# Fitting a nanobody to a DUF7674 domain

A surface that mixes carboxylates with nonpolar side chains poses a chemical problem: a binder must cover the greasy parts without burying charges that have no partner. The site considered here, on a DUF7674 domain-containing protein from Atopobiaceae, is such a surface, formed mostly by helices rich in glutamate and leucine. All structures and binding effects described below are computed, and none has been measured.

Target sequence: MDETKLNTLLLERFPELTGQFEEYTSWQDGIETGCFLTFEDLLLPLARQALNAHDKDFLARMGDFIEELMTSDDEHAVNVATVGLIEGLKAYGNPLIRSFLGPVSLEEFDTMAY

Starting nanobody: QVQLVESGGGLVQAGGSLRLSCAASGFTISDYNMHWYRQAPGKEREWVAAIRWYGDSTHYADSVKGRFTISRDNAKNTVYLQMNSLKPEDTAVYYCNVFIIDDNLNSAFYWGQGTQVTVSA

Structure prediction before any mutation:
Amino acid sequence: MDETKLNTLLLERFPELTGQFEEYTSWQDGIETGCFLTFEDLLLPLARQALNAHDKDFLARMGDFIEELMTSDDEHAVNVATVGLIEGLKAYGNPLIRSFLGPVSLEEFDTMAY
Amino acid sequence: QVQLVESGGGLVQAGGSLRLSCAASGFTISDYNMHWYRQAPGKEREWVAAIRWYGDSTHYADSVKGRFTISRDNAKNTVYLQMNSLKPEDTAVYYCNVFIIDDNLNSAFYWGQGTQVTVSA
């Protein structure tokens, strides 16, 4: 799965980000912009804010998205979810996130060296 | 208020080196990915490099890989761009940048004023 497919999936799962995505990527490669950049600069900050606010609806959507990527057959999608999202959430250190991660995501979160 | 101030630009001959600095205030750089962009005369502004808020993971545009190094000093709230093996094509105004998005989907790019880098043949 290339950058275009992953970014398209991001916008399918989080359509409310479409305007911010276009603004963010207009000075880069648009829909082909690296997913570490788009996921880390667009999605990860919202997840951290949702943890602080206890926004359970957003956190559930985030956990479902991460699990969708982690269970895919695509090594790049798994790597982006692991490095671009799970690592950042673990480094952030708010334990509430564990309640929203699916089983594959949670196993990675718990065994990750952080 | 968010503020970014770049410094360290100047005139250098091809093959030379410069180190740019970006002093940030009004936010904590350890909470955000930080970026460098550049804009050459008559061209669109383009992305150059990024550094993650956690760890030392870095990303670069293909045109600068192996020559430029982004780094940060969280204690000084400052980001750096070490530029080696400079070419005339690197001539541009260099901007430090952060993109901030909140849970109400308000977002903005924050830019510094830029610092001029001029590479002579």

Residues are numbered sequentially along each chain, not by an antibody scheme. Each candidate carries one substitution in the nanobody and is compared with the parent, the best design up to that point.

## p.Tyr54Met

In CDR2, p.Tyr54Met leaves predicted binding about the same. Tyr54 hydrogen-bonds to the backbone of target Val83 and Gly88 and rests against Glu87, Gly88 and Ala91. Methionine gives up the hydrogen bonds but keeps contact with target Glu87 and Ala91 and reaches Tyr114, which may compensate. The parent is retained.

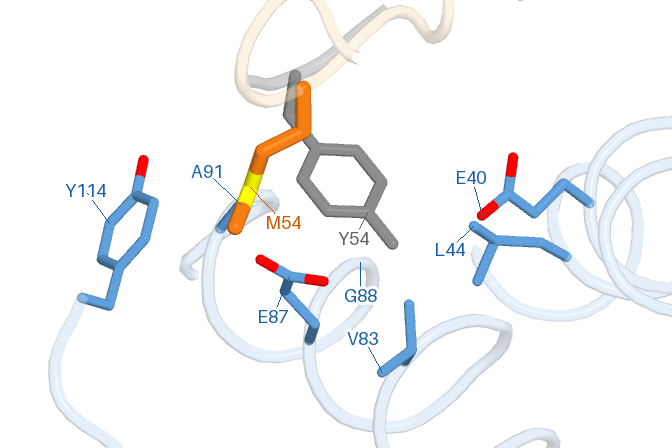
The p.Tyr54Met site with target Val83, Glu87, Gly88, Ala91 and Tyr114; in close-ups, the old side chain is gray, the new one orange and the target blue. Dashes in these pictures mark polar contacts in a single prediction; a bond that most other predictions lack is treated as absent in the text.

## p.Phe109Asp

The CDR3 substitution p.Phe109Asp is strongly disfavored by the calculation. Phe109 lies against target Glu23 and Tyr24, whereas the aspartate candidate yields no reliable model of the complex. Removing a ring and placing a negative charge beside a glutamate is a plausible cause. The parent stays.

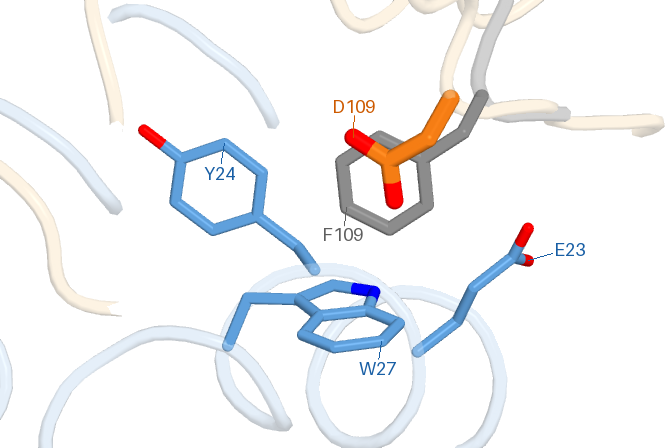
Position 109 in p.Phe109Asp, with target Glu23, Tyr24 and Trp27.

## p.Trp53Leu

With p.Trp53Leu in CDR2, no clear change in binding is predicted. The indole covers target Leu44, Gly88 and Ala91, while the smaller leucine meets Glu40. Neighbors adjust: binder Ala50 takes over from Trp47 against target Leu37, and binder Arg52 replaces His59 against target Phe36 but loses its salt bridge to Glu87. These exchanges appear to balance, and the substitution is not kept.

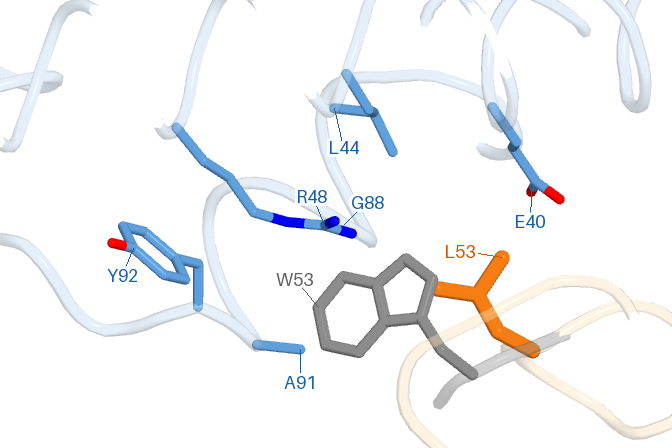
The p.Trp53Leu site with target Glu40, Leu44, Gly88 and Ala91.

## p.Phe99Leu

In CDR3, p.Phe99Leu is predicted to weaken binding greatly. Phe99 nestles against target Glu23, Tyr24 and Leu42; with leucine, the complex cannot be modelled with confidence. Since both side chains are hydrophobic, the size and flatness of the ring probably matter. Phenylalanine remains.

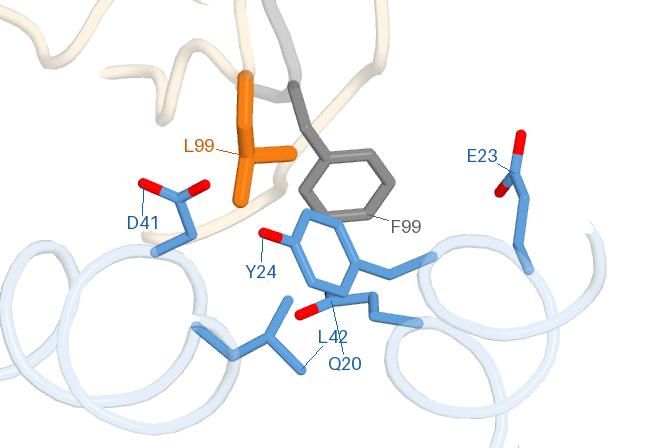
Position 99 in p.Phe99Leu, with target Glu23, Tyr24 and Leu42.

## p.Ile101Val

The candidate with p.Ile101Val, also in CDR3, is expected to be a weaker binder. Ile101 fits among target Gln20, Leu42, Pro45 and Leu46, and its backbone hydrogen-bonds to Gln49. Valine, a carbon shorter, only grazes target Pro45 and Gln49, and the hydrogen bond is gone. It seems too small for the space and is set aside.

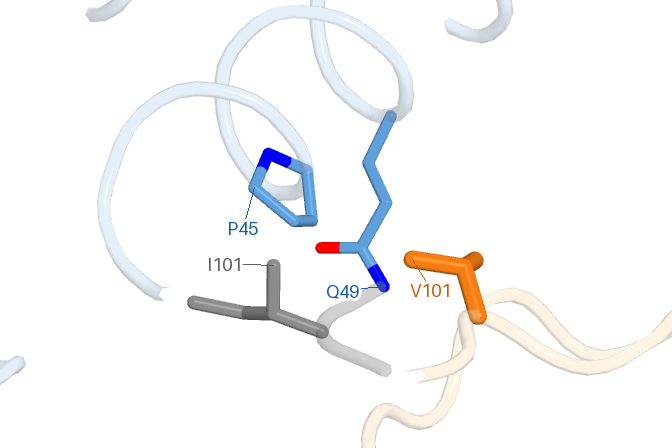
The p.Ile101Val site with target Pro45 and Gln49, the old binder superimposed on the new pose.

## p.Phe99Met

The calculation heavily disfavors p.Phe99Met. The phenyl ring's contacts with target Glu23, Tyr24 and Leu42 again give way to an uncertain binding arrangement. Methionine is longer and more flexible than leucine, but apparently cannot stand in for a rigid aromatic face either. The parent is unchanged.

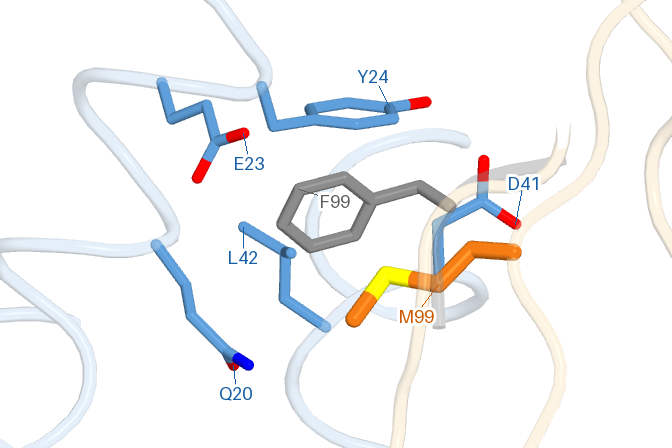
Position 99 in p.Phe99Met, with target Glu23, Tyr24 and Leu42.

## p.Asp103Leu

In CDR3, p.Asp103Leu is predicted to strengthen binding. Asp103 touches target Gln49 and hydrogen-bonds to it through the backbone. Leucine preserves both interactions and adds contact with target Leu46 and Ala50, although binder Trp53 parts from target Ala91. The likely gain comes from covering a nonpolar patch that a carboxylate suits poorly. This candidate becomes the parent.

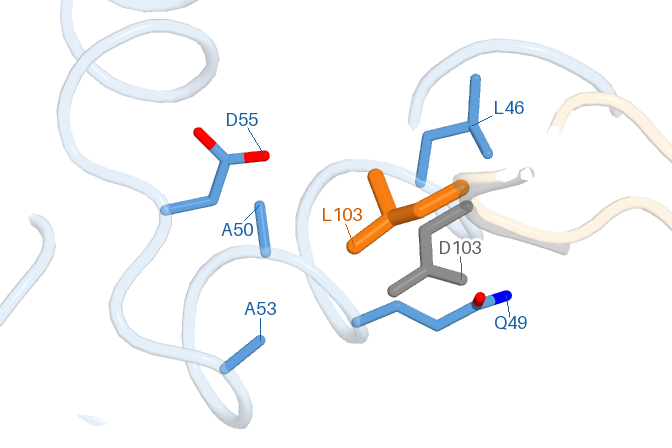
The p.Asp103Leu site with target Leu46, Gln49 and Ala50.

## p.Ile101Tyr

A much weaker binder is expected from p.Ile101Tyr. In this parent, Ile101 contacts target Gln20, Pro45 and Leu46. Tyrosine keeps Leu46 and the backbone bond to Gln49, and it both touches Leu42 and hydrogen-bonds to its backbone, but it loses Gln20 and Pro45. Binder Phe99 gains contact with target Gln20, and binder Ser107 switches its hydrogen bond from target Glu23 to Gln20. The bulky ring may be distorting the loop's fit, so isoleucine stays.

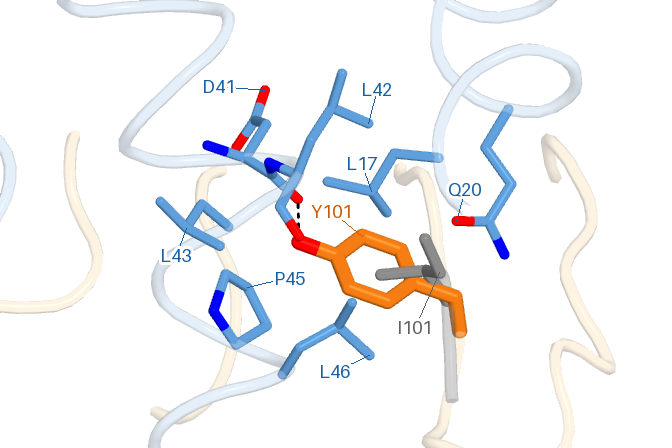
Position 101 in p.Ile101Tyr, with target Gln20, Leu42, Pro45 and Leu46.

## p.Asp31Asn

In CDR1, p.Asp31Asn has no appreciable effect on predicted binding. Both residues hydrogen-bond to target Arg48 through their backbone, which may explain why the side-chain charge matters little. Binder Trp53 regains target Ala91 without an evident benefit. The parent is kept.

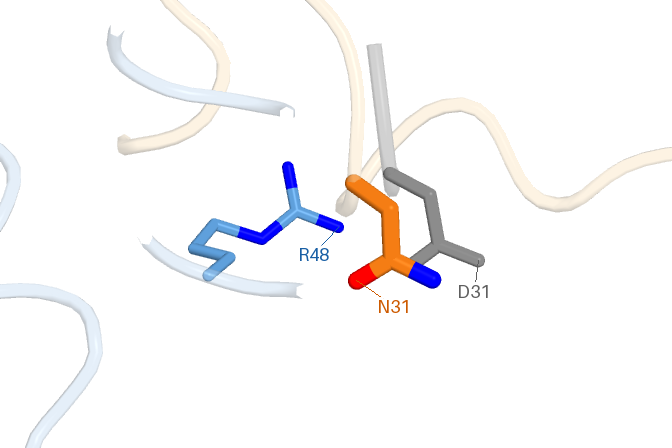
The p.Asp31Asn site with target Arg48.

## p.Ser57Arg

The calculation favors p.Ser57Arg in CDR2. Serine makes no persistent contact with the target, while arginine reaches target Val83, and binder Trp53 returns to target Ala91. The longer side chain probably helps by extending the interface. Its positive charge may also suit the acidic surroundings, though no salt bridge from it is seen at this stage. The new parent carries Arg57 and Leu103.

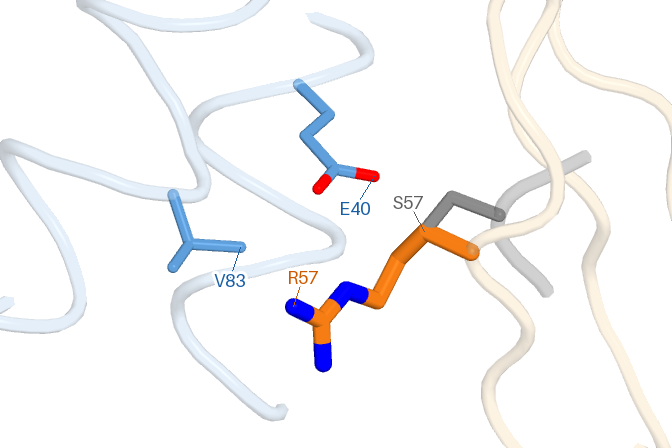
The p.Ser57Arg site with target Glu40 and Val83.

## p.Phe99Leu with Arg57 and Leu103

On this parent, p.Phe99Leu is predicted to impair binding. Of the phenylalanine's partners, target Glu23, Tyr24 and Leu42, leucine retains only Tyr24, and binder Ser107 loses its hydrogen bond to target Glu23. The penalty is milder than before, perhaps because the substitutions gained since then steady the complex. Leucine still appears to underfill the site and is not adopted.

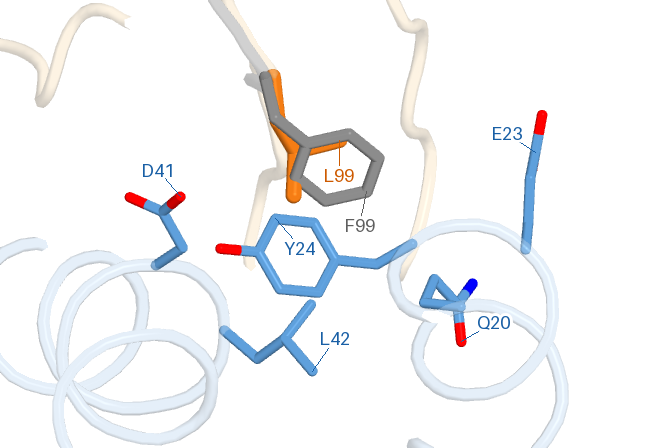
The p.Phe99Leu site on the updated parent, with target Glu23, Tyr24 and Leu42.

## p.Ile101Trp

For p.Ile101Trp, the prediction is a large weakening of binding. Like isoleucine, tryptophan touches target Gln20 and Leu46 and keeps the backbone bond to Gln49. It loses Pro45, reaches Leu17 and Leu42, and hydrogen-bonds to the backbone of Asp41; binder Asn33 also gains a bond to the backbone of target Glu40. These added contacts do not explain the result. Together with valine and tyrosine, it suggests a site with a narrow tolerance for size and shape. The parent stands.

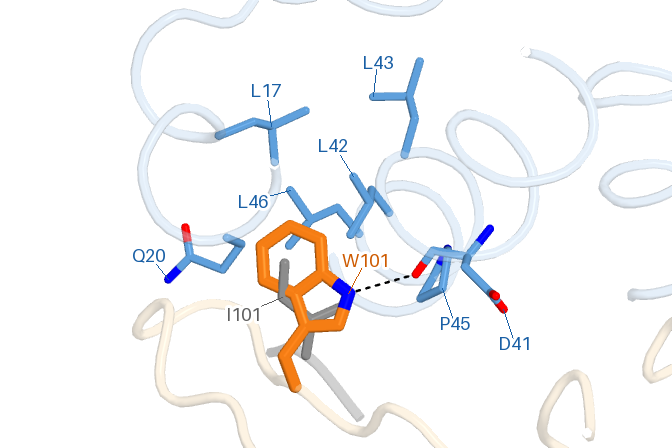
Position 101 in p.Ile101Trp, with target Leu17, Gln20, Asp41, Leu42 and Leu46.

## p.Ser107Lys

In CDR3, p.Ser107Lys is disfavored by the calculation. Ser107 hydrogen-bonds to target Glu23, but lysine, despite its complementary charge, finds no lasting partner. Binder Leu103 also lets go of target Gln49 and Ala50. New contacts from binder Asn33, Phe99 and Ile101, to target Glu40, Gln20 and Leu42 respectively, seem insufficient to offset this. A short hydrogen-bond donor appears to fit better, and serine is retained.

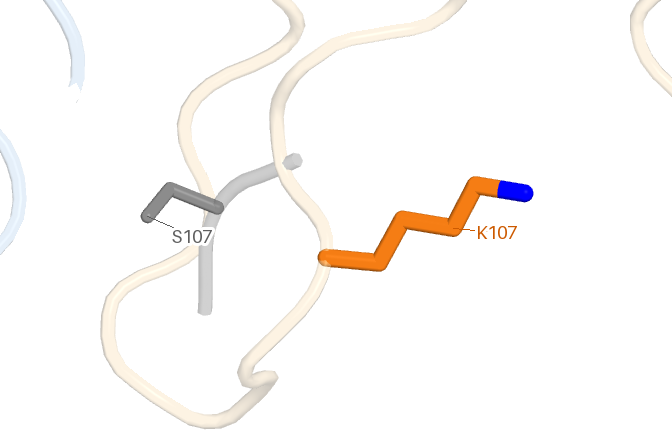
The p.Ser107Lys site, with the old binder superimposed on the new pose and no target residue near enough to draw.

## p.Asp102Gln

Predicted binding is essentially unchanged by p.Asp102Gln in CDR3. Aspartate and glutamine both merely brush target Leu46 and Gln49, so the position probably contributes little. Elsewhere, binder Ile101 gains contact with target Leu42, and binder Trp47 loses contact with target Gln28. The substitution is not carried forward.

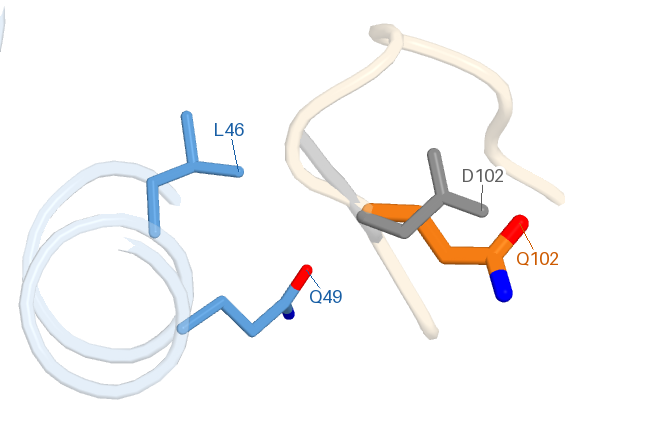
The p.Asp102Gln site with target Leu46 and Gln49.

## p.Phe109His

The substitution p.Phe109His is predicted to improve binding greatly. In this parent, Phe109 lies against target Glu23, Tyr24 and Trp27. Histidine keeps these contacts and adds hydrogen bonds to the backbone of Glu23 and Tyr24. Imidazole offers a flat face with polar nitrogens at its edge, so it can plausibly satisfy backbone groups that a phenyl ring only covers. His109 joins Arg57 and Leu103 in the parent.

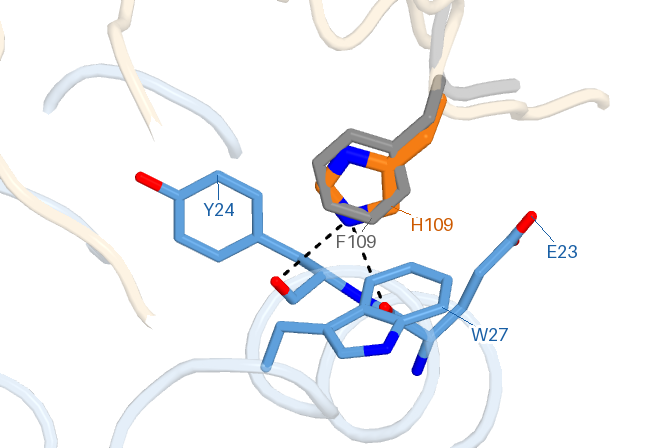
Position 109 in p.Phe109His, with target Glu23, Tyr24 and Trp27.

## p.Phe99Arg

The p.Phe99Arg candidate is expected to be a far weaker binder. Phenylalanine sits against target Glu23, Tyr24 and Leu42, while arginine gives no dependable structure for the complex. Although acidic residues lie nearby, a flexible, charged side chain apparently cannot replace the ring's packing. Phe99 stays.

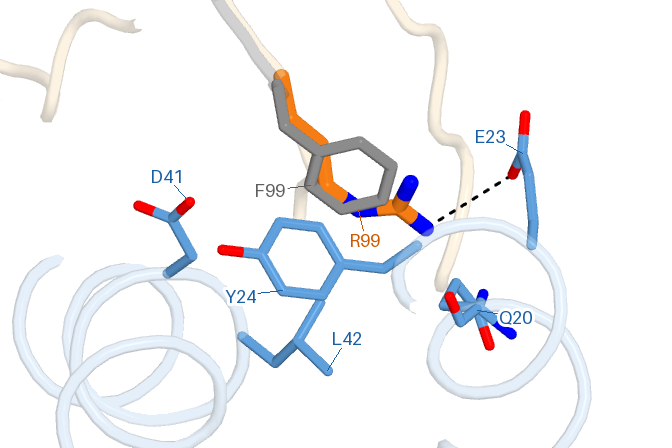
Position 99 in p.Phe99Arg, with target Glu23, Tyr24, Asp41 and Leu42.

## p.His109Val

Binding is predicted to weaken with p.His109Val. Valine touches only target Glu23, giving up histidine's backbone hydrogen bonds and its contact with Tyr24 and Trp27. Binder Tyr32 and Phe99 pick up target Pro45 and Gln20, while binder Trp47 and Trp53 lose target Gln28 and Ala91. The result fits the idea that both the ring and its polarity are useful here. Histidine is kept.

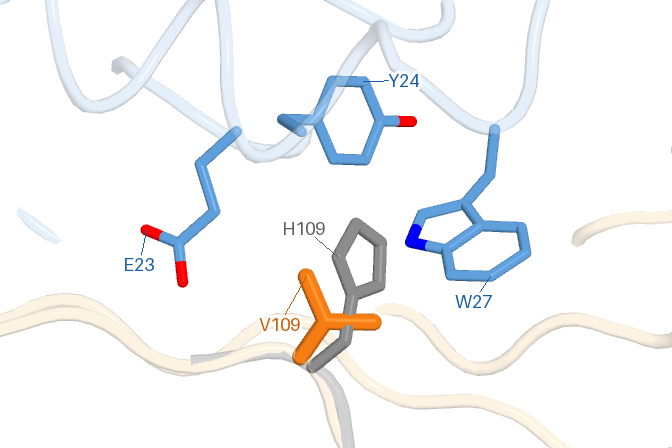
Position 109 in p.His109Val, with target Glu23, Tyr24 and Trp27.

## p.Ser107Glu

The calculation disfavors p.Ser107Glu. Glutamate rests against target Glu23 without serine's hydrogen bond, and the two carboxylates probably repel. A new contact between binder Tyr54 and target Leu44 does not appear to compensate. Longer side chains of either charge thus fare worse than serine, and the parent is retained.

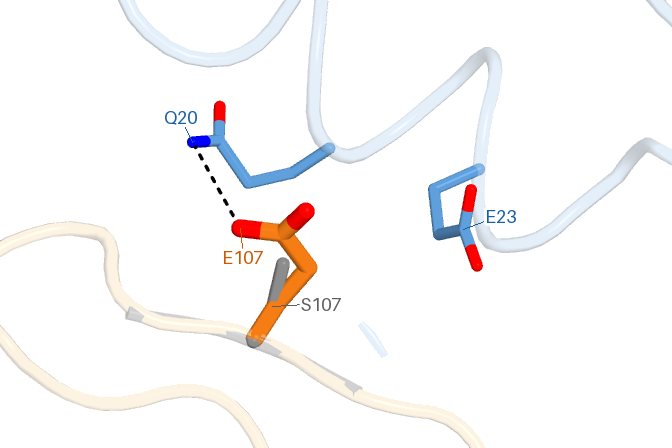
The p.Ser107Glu site with target Gln20 and Glu23.

## The resulting design

The best design combines p.Ser57Arg, p.Asp103Leu and p.Phe109His. It is expected to be a much stronger binder than the starting nanobody, and its interface is modelled with confidence. In this final model, binder Arg57 also forms a salt bridge with target Glu87.

Final nanobody: QVQLVESGGGLVQAGGSLRLSCAASGFTISDYNMHWYRQAPGKEREWVAAIRWYGDRTHYADSVKGRFTISRDNAKNTVYLQMNSLKPEDTAVYYCNVFIIDLNLNSAHYWGQGTQVTVSA

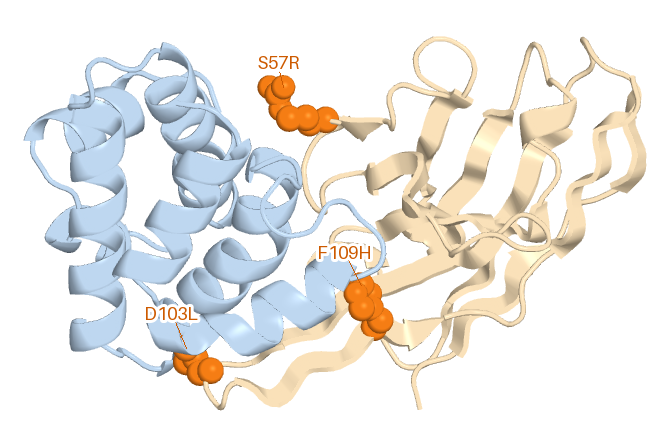
The whole final complex, with the target pale blue, the binder pale orange and the side chains that differ from the start as orange spheres.

## What this target asks of a binder

The predictions favor a closely fitted CDR3. Position 99 does best with phenylalanine against target Tyr24 and Leu42, and position 101 with isoleucine beside target Pro45 and Leu46. Position 103 prefers nonpolar leucine over target Leu46 and Ala50. Position 107 favors a small hydroxyl for target Glu23, and position 109 a polar ring that both packs and hydrogen-bonds to the target backbone.

In CDR2, arginine at 57 is favored near target Val83 and Glu87, while the substitutions tested at binder positions 31, 53, 54 and 102 make little difference. Other modelled contacts remain untested: binder Arg52 pairs with target Glu40 and Glu87, binder Asn33 and His35 bond to target Asp41, and framework Tyr37, Arg45, Trp47 and Trp111 gather around target Trp27 and Gln28.

The predictions argue against removing the ring at 99 or 109, shrinking 101 or making it aromatic, putting a long charged side chain at 107, and placing a carboxylate beside target Glu23. Throughout, they favor a good fit in shape over simply adding contacts or opposite charges.